User: The target is kinesin light chain from Triparma.

Target sequence: MGYNELRSCKGKRGRVRNRLHVREAFGEENVVTLNTLNQLGCRLQENGELEESRKVKERCLAGQERVLGEDHKDTLATVMNLGAVYHELEDYEKALEYYERALKGYEKTLGRTHPSTLDTVMNIATVYMDGLKDFGKAE

Starting nanobody, numbered sequentially: EVQLVESGGGLVQTGGSLRLSCTASGSILSFAAMGWYRQVPGTQYELVAGIAIFGITSYEDSVKGRFTISRDNAKNTLYLQMNSLKPEDTGMYYCAGINRRTLKISWGQGTQVTVSS

The predicted pose of the binder on its target:
């Protein structure tokens, strides 16, 4: 199901600068560059270019971890987005790895009842349900 | 390794009801999701009802409103309440669960449901 993939990319609207402009003007690790990488990753995902989306979002995550820290809200949103991309790639082990990391971060910073924390729990449950559905079709 | 055993299948008239049970040899909390598959001869298995962590349920369109999945963690048992049964509900029903840590699927041997007109 793509329910939370859409929500993971929600609000990613475009004060988007083109890729060449951002790299030339601001470098890879400033906030403007990281926002542009995030939006590019979301658009690649929407277009079905999942492996390219994964690569872009992983670069964005690495920069966010250094600049903003592991528990910053934007860093955790990118972790969630990576979970969603791996979910669409049907790599359920990696999807769970990222979703569980996001869950720990959201529980720590926002609490167990916050909407972002609850969305993450729902994403984890959906991965397991999809695993059951896919197994039955392969049998 | 948790084993699953189904029971409660049988012959029932159109419009009738059955309740299937699936008892685990250990804690069903080891499964992050469980469900009931149905096989109609000549077809693939389909997940007719599933229940996951956080209480998320899923139903195949043809059974929505007629079937209810539930679990009793204290009894380590998964249930499928089947109401308003139709001949097309006839098939072998299997209980299954996906292990939360290993992602491996366990399933039982099945129980036959036959709905007569």
């Amino acid at each position: 199901m793509g329910y939370n993939e859409l929500r993971s990319c929600k609000g990613k609207r475009g004060r988007v600068r083109n890729r060449l402009h951002v790299r030339e003007a601001f470098g890879e690790e400033n906030v403007v560059t990281l926002n542009t990488l995030n939006q590019l990753g979301c658009r690649l995902q929407e277009n079905g270019e999942l492996e390219e989306s994964r690569k872009v979002k992983e670069r964005c995550l690495a920069g966010q971890e250094r600049v903003l820290g592991e528990d910053h809200k934007d860093t955790l949103a990118t972790v969630m987005n990576l979970g969603a991309v791996y979910h669409e790639l049907e790599d359920y082990e990696k999807a769970l790895e990222y979703y569980e990391r996001a869950l720990k971060g959201y529980e720590k910073t926002l609490g167990r009842t916050h909407p972002s924390t609850l969305d993450t729990v729902m994403n984890i449950a959906t991965v397991y349900m999809d695993g059951l559905k896919d197994f039955g079709k392969a049998e | 390794e948790v084993q699953l055993v189904e029971s409660g299948g049988g012959l029932v008239q159109t419009g009738g009801s059955l309740r299937l049970s699936c008892t685990a040899s250990g804690s069903i909390l080891s499964f992050a999701a469980m469900g009931w598959y149905r096989q109609v001869p000549g077809t693939q298995y389909e997940l007719v009802a599933g229940i996951a962590i956080f209480g998320i349920t899923s139903y195949e369109d043809s059974v929505k409103g007629r079937f209810t999945i539930s679990r009793d963690n204290a009894k380590n048992t998964l249930y499928l309440q089947m109401n308003s049964l139709k001949p097309e509900d006839t098939g072998m029903y299997y209980c299954a669960g996906i292990n939360r840590r290993t992602l491996k699927i366990s399933w039982g041997q099945g129980t036959q449901v036959t709905v007569s007109s």

Advisor: All structures and changes in binding here are computed predictions, not measurements.

User: What does the binder substitution L103A, in CDR3, do?

Advisor: L103A ranks worse than the starting design, which remains the incumbent. The leucine rests against the target's E93, L96 and Y128, whereas alanine keeps no lasting contact. A lone methyl group is probably too short to reach this patch.

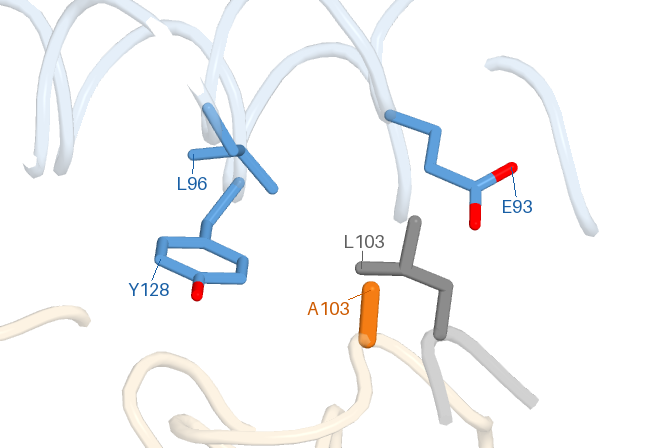
L103A is shown beside target E93, L96 and Y128, with the old side chain gray, the new one orange and the target's residues blue. The close-ups each come from a single predicted structure, whose polar contacts are dashed; the description keeps to bonds found in a majority of the models.

User: What about I98Q, also in CDR3?

Advisor: This variant is predicted to bind more tightly and becomes the incumbent. Isoleucine lies against target Y128 and L132, while glutamine only grazes those two and G131. A flexible, polar side chain may be easier to accommodate here, but the lighter contacts do not explain the gain.

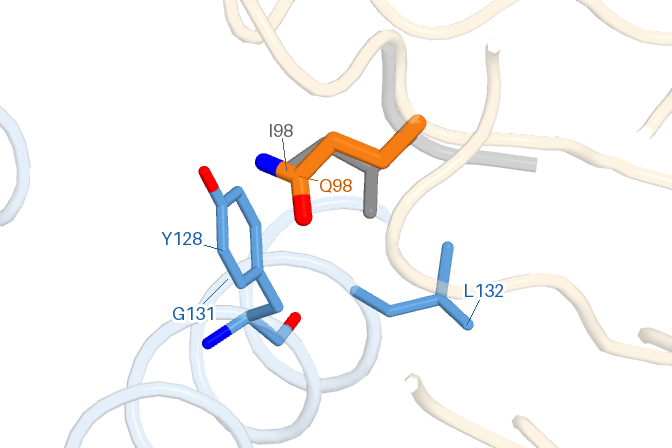
I98Q is shown with target Y128, G131 and L132.

User: How does I105V fare, further along that loop?

Advisor: It ranks higher, so V105 is carried forward with Q98. Valine is one carbon smaller yet keeps isoleucine's contacts with target L132 and F135. Elsewhere, binder Y45 gains a hydrogen bond between its backbone and that of target G136, and binder Q98 and W107 settle against target L132 and E139, respectively. The smaller side chain may let neighbouring residues sit closer.

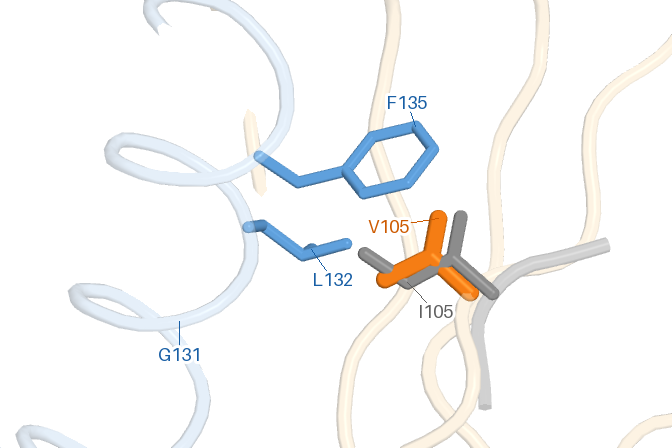
I105V appears beside target G131, L132 and F135.

User: And G97M, near the start of CDR3?

Advisor: G97M scores below the incumbent and is dropped. Glycine brushes target L132, but methionine finds no steady partner on the target. Binder Y45 loses its backbone hydrogen bond and Q98 its hold on target L132, although binder L47 and R100 gain contacts with target L132 and Y128, respectively. The added bulk seems to shift how the binder sits.

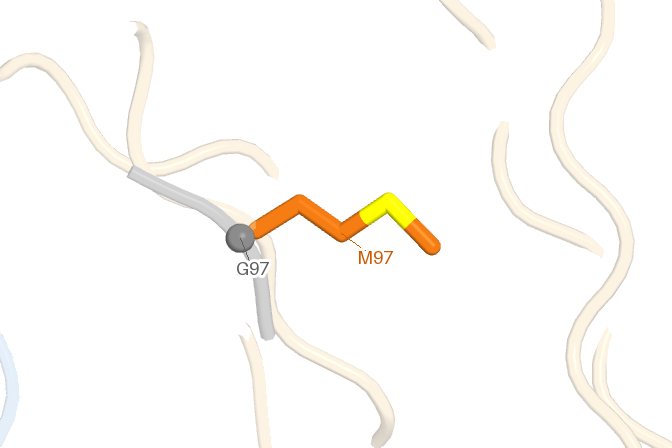
G97M is shown with no target residue near enough to draw.

User: What happens with G35S in CDR1 and I56R in CDR2 together?

Advisor: The pair is predicted to bind far more weakly, and neither is kept. In the incumbent, G35 lightly touches target L132, and I56 lies against target M122 and A125. The variant cannot be placed reliably on the target, so its contacts are unknown. A charged arginine may suit that nonpolar patch poorly, or serine may crowd a tight spot, but this trial cannot separate the two.

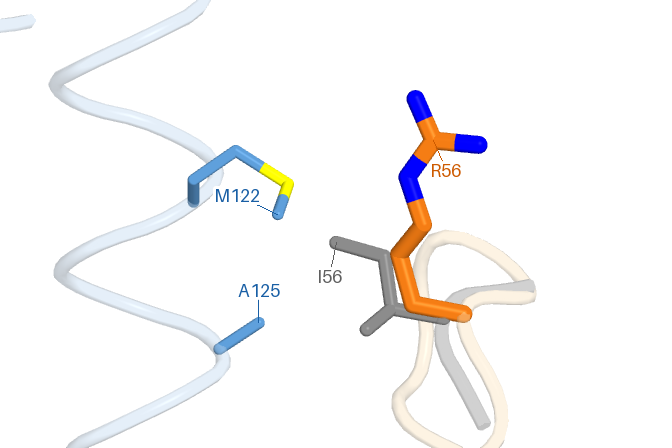
I56R is shown near target M122 and A125, with the variant superimposed on the earlier design's pose.

User: What does T57I do in CDR2?

Advisor: It ranks about the same, and the incumbent keeps T57. Neither threonine nor isoleucine makes a lasting contact with the target, so the extra hydrophobic surface presumably has nothing to bury itself against.

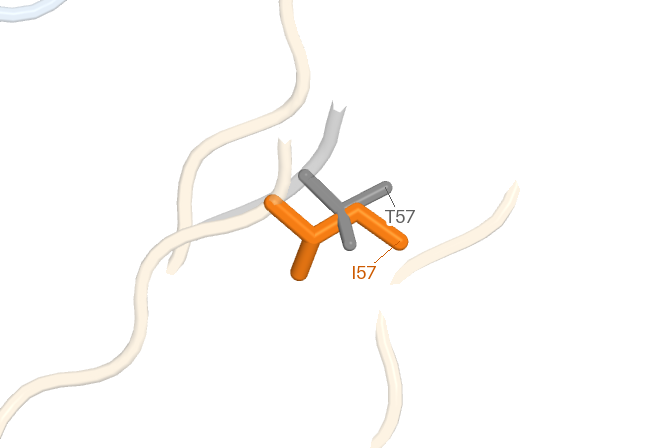
T57I is shown without target residues, as none lies close enough.

User: And S58A, next door?

Advisor: S58A ranks lower, so serine stays. Both side chains lie against target M129, but the variant loses the backbone hydrogen bond between binder Y45 and target G136. Serine hydrogen-bonds to target K133 in the starting design, which suggests that a hydroxyl suits this spot. That bond is not evident in the incumbent, however, so it is an uncertain explanation.

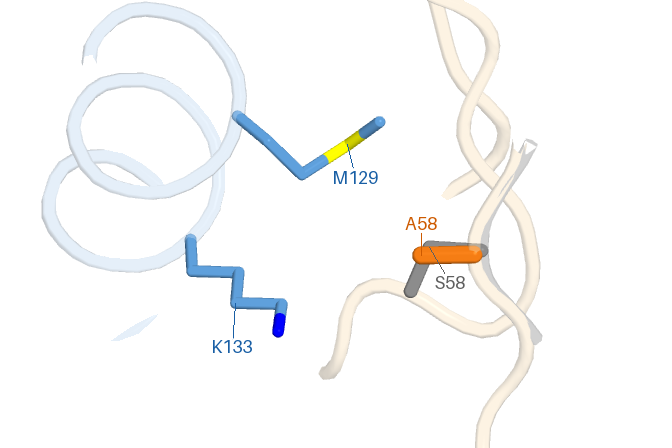
S58A appears with target M129 and K133.

User: What comes of combining G97M and Q98V in CDR3?

Advisor: Together they score far below the incumbent and are discarded. Methionine again has no steady target contact. Glutamine at 98 lies against target Y128 and L132, while valine keeps only L132. Binder Y45 loses its hydrogen bond and its contacts with target G136 and E139, though binder L47 gains target L132. Since G97M alone costs less against the same incumbent, Q98V probably adds to the loss, at least alongside methionine.

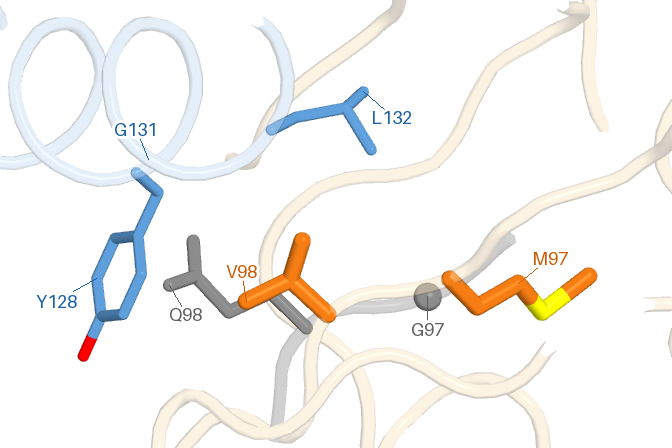
Q98V and G97M are shown with target Y128, G131 and L132.

User: How about A32G in CDR1 with G55D in CDR2?

Advisor: This pair ranks better, and both join the incumbent. Alanine at 32 rests on target Y128, which glycine only skims, and position 55 has no steady target contact before or after. Binder I56 now reaches target V121, and binder R100 leans on target Y128. Removing a methyl may let the loops settle around that tyrosine, or aspartate may favour a useful CDR2 shape, but neither substitution can be credited alone.

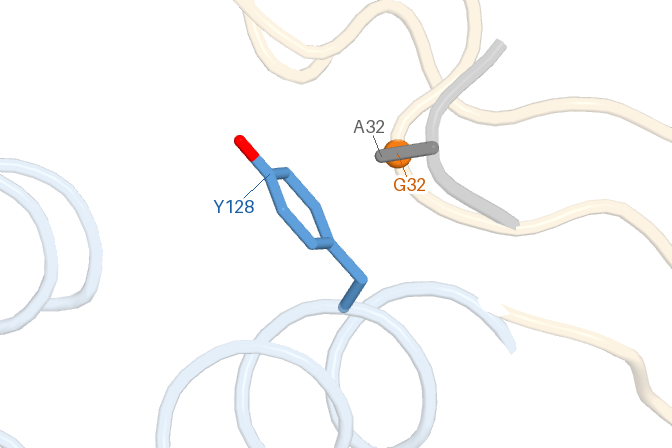
A32G is shown next to target Y128.

User: Back in CDR3, what does V105L do?

Advisor: The leucine variant is predicted to bind more weakly, so valine stays. Valine touches both L132 and F135 of the target, and leucine only F135. Binder Y37, Y45 and I56 also lose packing against target L132, G136 and V121, respectively, while binder I53 gains target Y128. Valine outranks both isoleucine and leucine in their trials, which suggests a site with room for only a compact hydrophobic group.

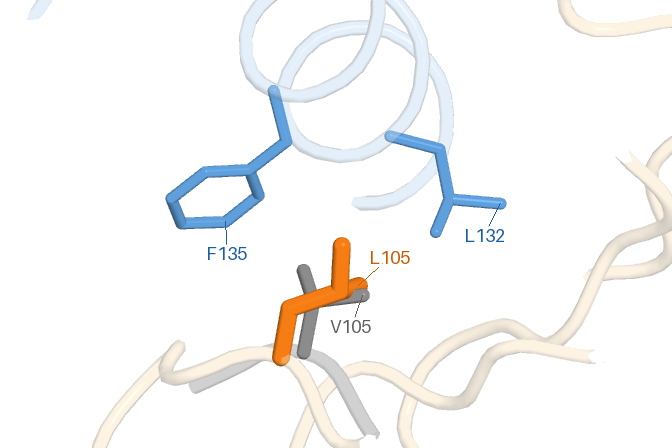
V105L appears beside target L132 and F135.

User: What about F54L in CDR2?

Advisor: F54L ranks far worse and is not kept. Both residues lie against target V121, and no other contact changes, so the contacts do not account for so large a drop. The broad, flat ring may cover the helix surface or support the loop in a way that leucine cannot.

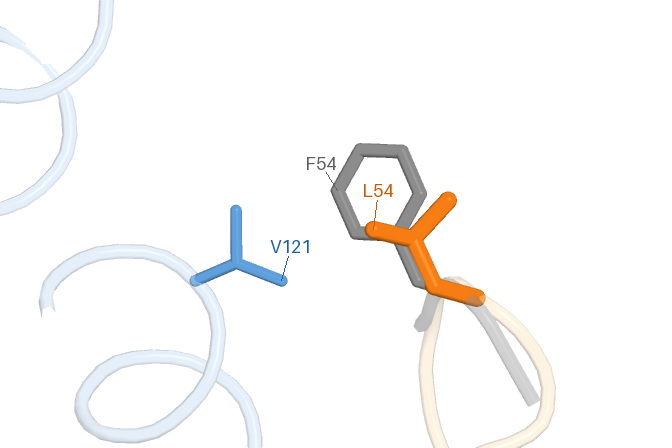
F54L is shown with target V121.

User: How does L103Y fare in CDR3?

Advisor: It scores far below the incumbent, which keeps L103. Leucine nestles among target Y92, E93, L96 and Y128, and tyrosine retains all but Y92. Its larger, rigid ring and polar tip may fit this patch poorly. With alanine also ranking lower, the site appears to prefer a medium-sized aliphatic side chain.

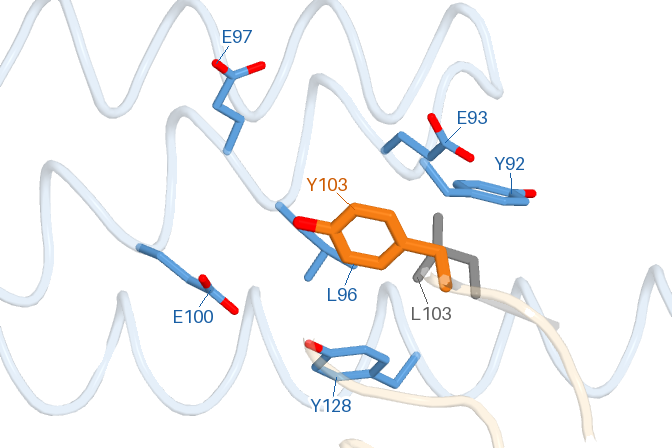
L103Y is shown among target Y92, E93, L96, E97, E100 and Y128.

User: And A52T in CDR2?

Advisor: A52T ranks lower, so alanine is retained. Either residue touches target A125, but with threonine, binder I53 loses that same partner and binder I56 loses target V121, while binder F54 gains target I124. The branched side chain probably nudges the loop out of its close fit against the helix.

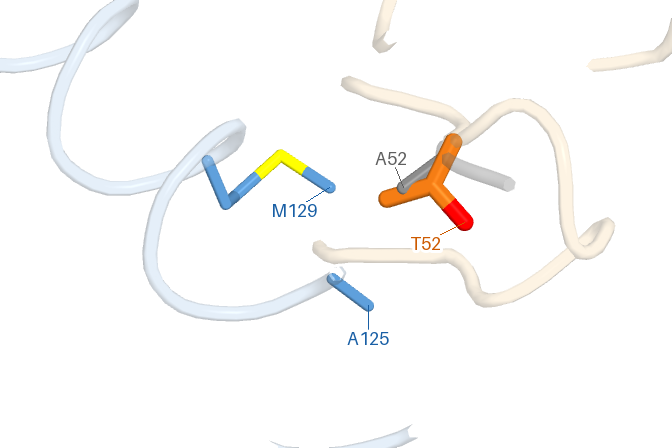
A52T appears with target A125 and M129.

User: What happens when A52D in CDR2 comes with V105L in CDR3?

Advisor: The combination is predicted to bind more weakly, and the incumbent stands. Aspartate trades target A125 for Y128 and M129, and leucine again gives up target L132. Binder Q98 gains packing and a hydrogen bond to the backbone of target Y128, and binder F54 reaches target I124. Against that, binder A33 loses target Y128, and binder Y45 loses packing with target G136 and E139. V105L already ranks worse alone, so the aspartate's own effect is unclear.

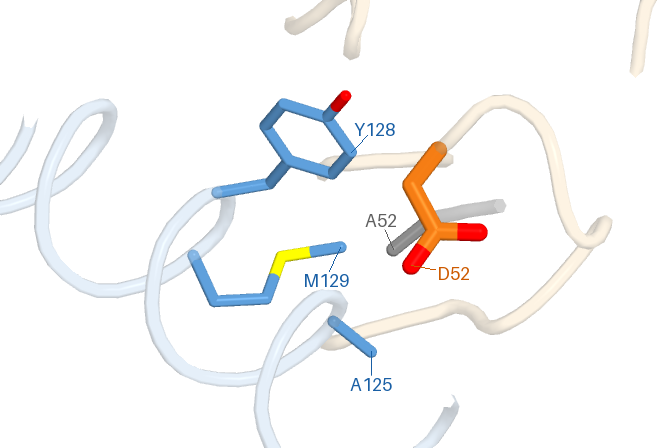
A52D is shown beside target A125, Y128 and M129.

User: What does M34S do in CDR1?

Advisor: It scores about level with the incumbent, which keeps M34. Both residues make only glancing contact with target L132. Binder I53 gains target Y128 while binder I56 loses target V121. The side chain at 34 seems to contribute little directly to the interface.

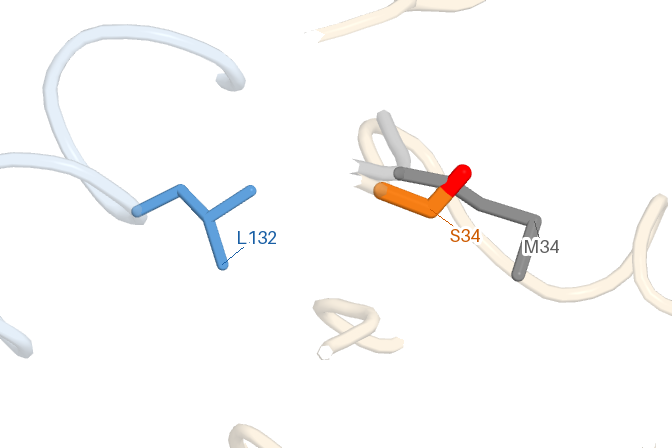
M34S appears next to target L132.

User: And I51T in CDR2?

Advisor: I51T ranks worse and is set aside. Both residues only brush target M129, but binder I56 loses its contact with target V121. Isoleucine may brace the loop from within, a role that the smaller, more polar threonine would fill less well.

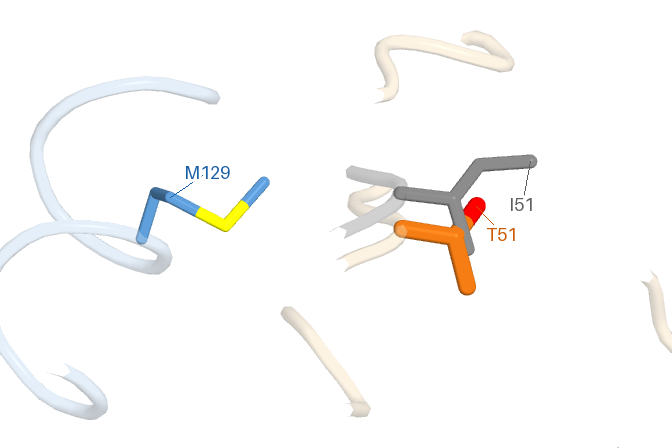
I51T is shown with target M129.

User: Which design is best overall?

Advisor: The incumbent carrying A32G, G55D, I98Q and I105V is best, and it is predicted to bind far more tightly than the starting design, with a confidently modelled interface.

Final sequence: EVQLVESGGGLVQTGGSLRLSCTASGSILSFGAMGWYRQVPGTQYELVAGIAIFDITSYEDSVKGRFTISRDNAKNTLYLQMNSLKPEDTGMYYCAGQNRRTLKVSWGQGTQVTVSS

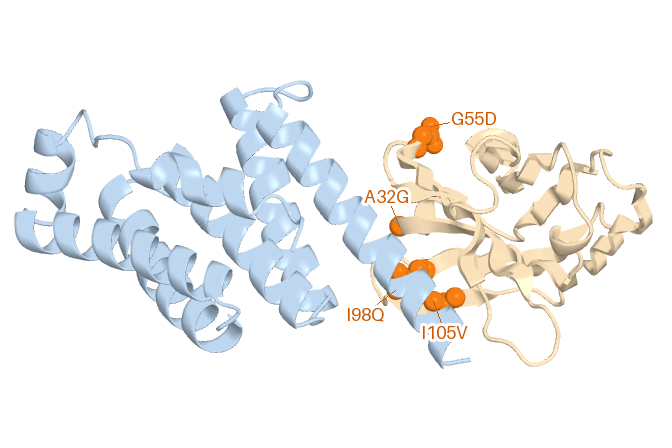
The whole final complex is shown with the target pale blue, the binder pale orange and the side chains that differ from the start as orange spheres.

User: What does this target want from a binder?

Advisor: The predictions favour closely fitted, mostly nonpolar contact with its helices. In CDR2, that means a small A52, an aromatic F54 and the aliphatic I53 and I56, which together cover target V121, M122, I124 and A125. Serine is preferred to alanine at binder position 58, beside target M129. In CDR3, they favour leucine at 103 against target Y92, E93, L96 and Y128, compact valine at 105 against target L132 and F135, and glutamine at 98 beside target G131 and L132. Binder G32 and D55 are favoured as a pair.

Several untested binder positions also carry the modelled interface. A33 lies against target Y128 and L132, L47 against target K133, and W107 against target F135 and E139. Binder Y37, Q44, Y45 and R100 hydrogen-bond to the target's backbone at L132, K137, G136 and Y128, respectively.

The predictions argue against extra bulk at binder positions 52, 97 and 105, a much smaller or larger residue at 103, leucine in place of the ring at 54, threonine at 51, and G35S combined with I56R. They favour matching each side chain's size and shape to its site over simply adding hydrophobic surface.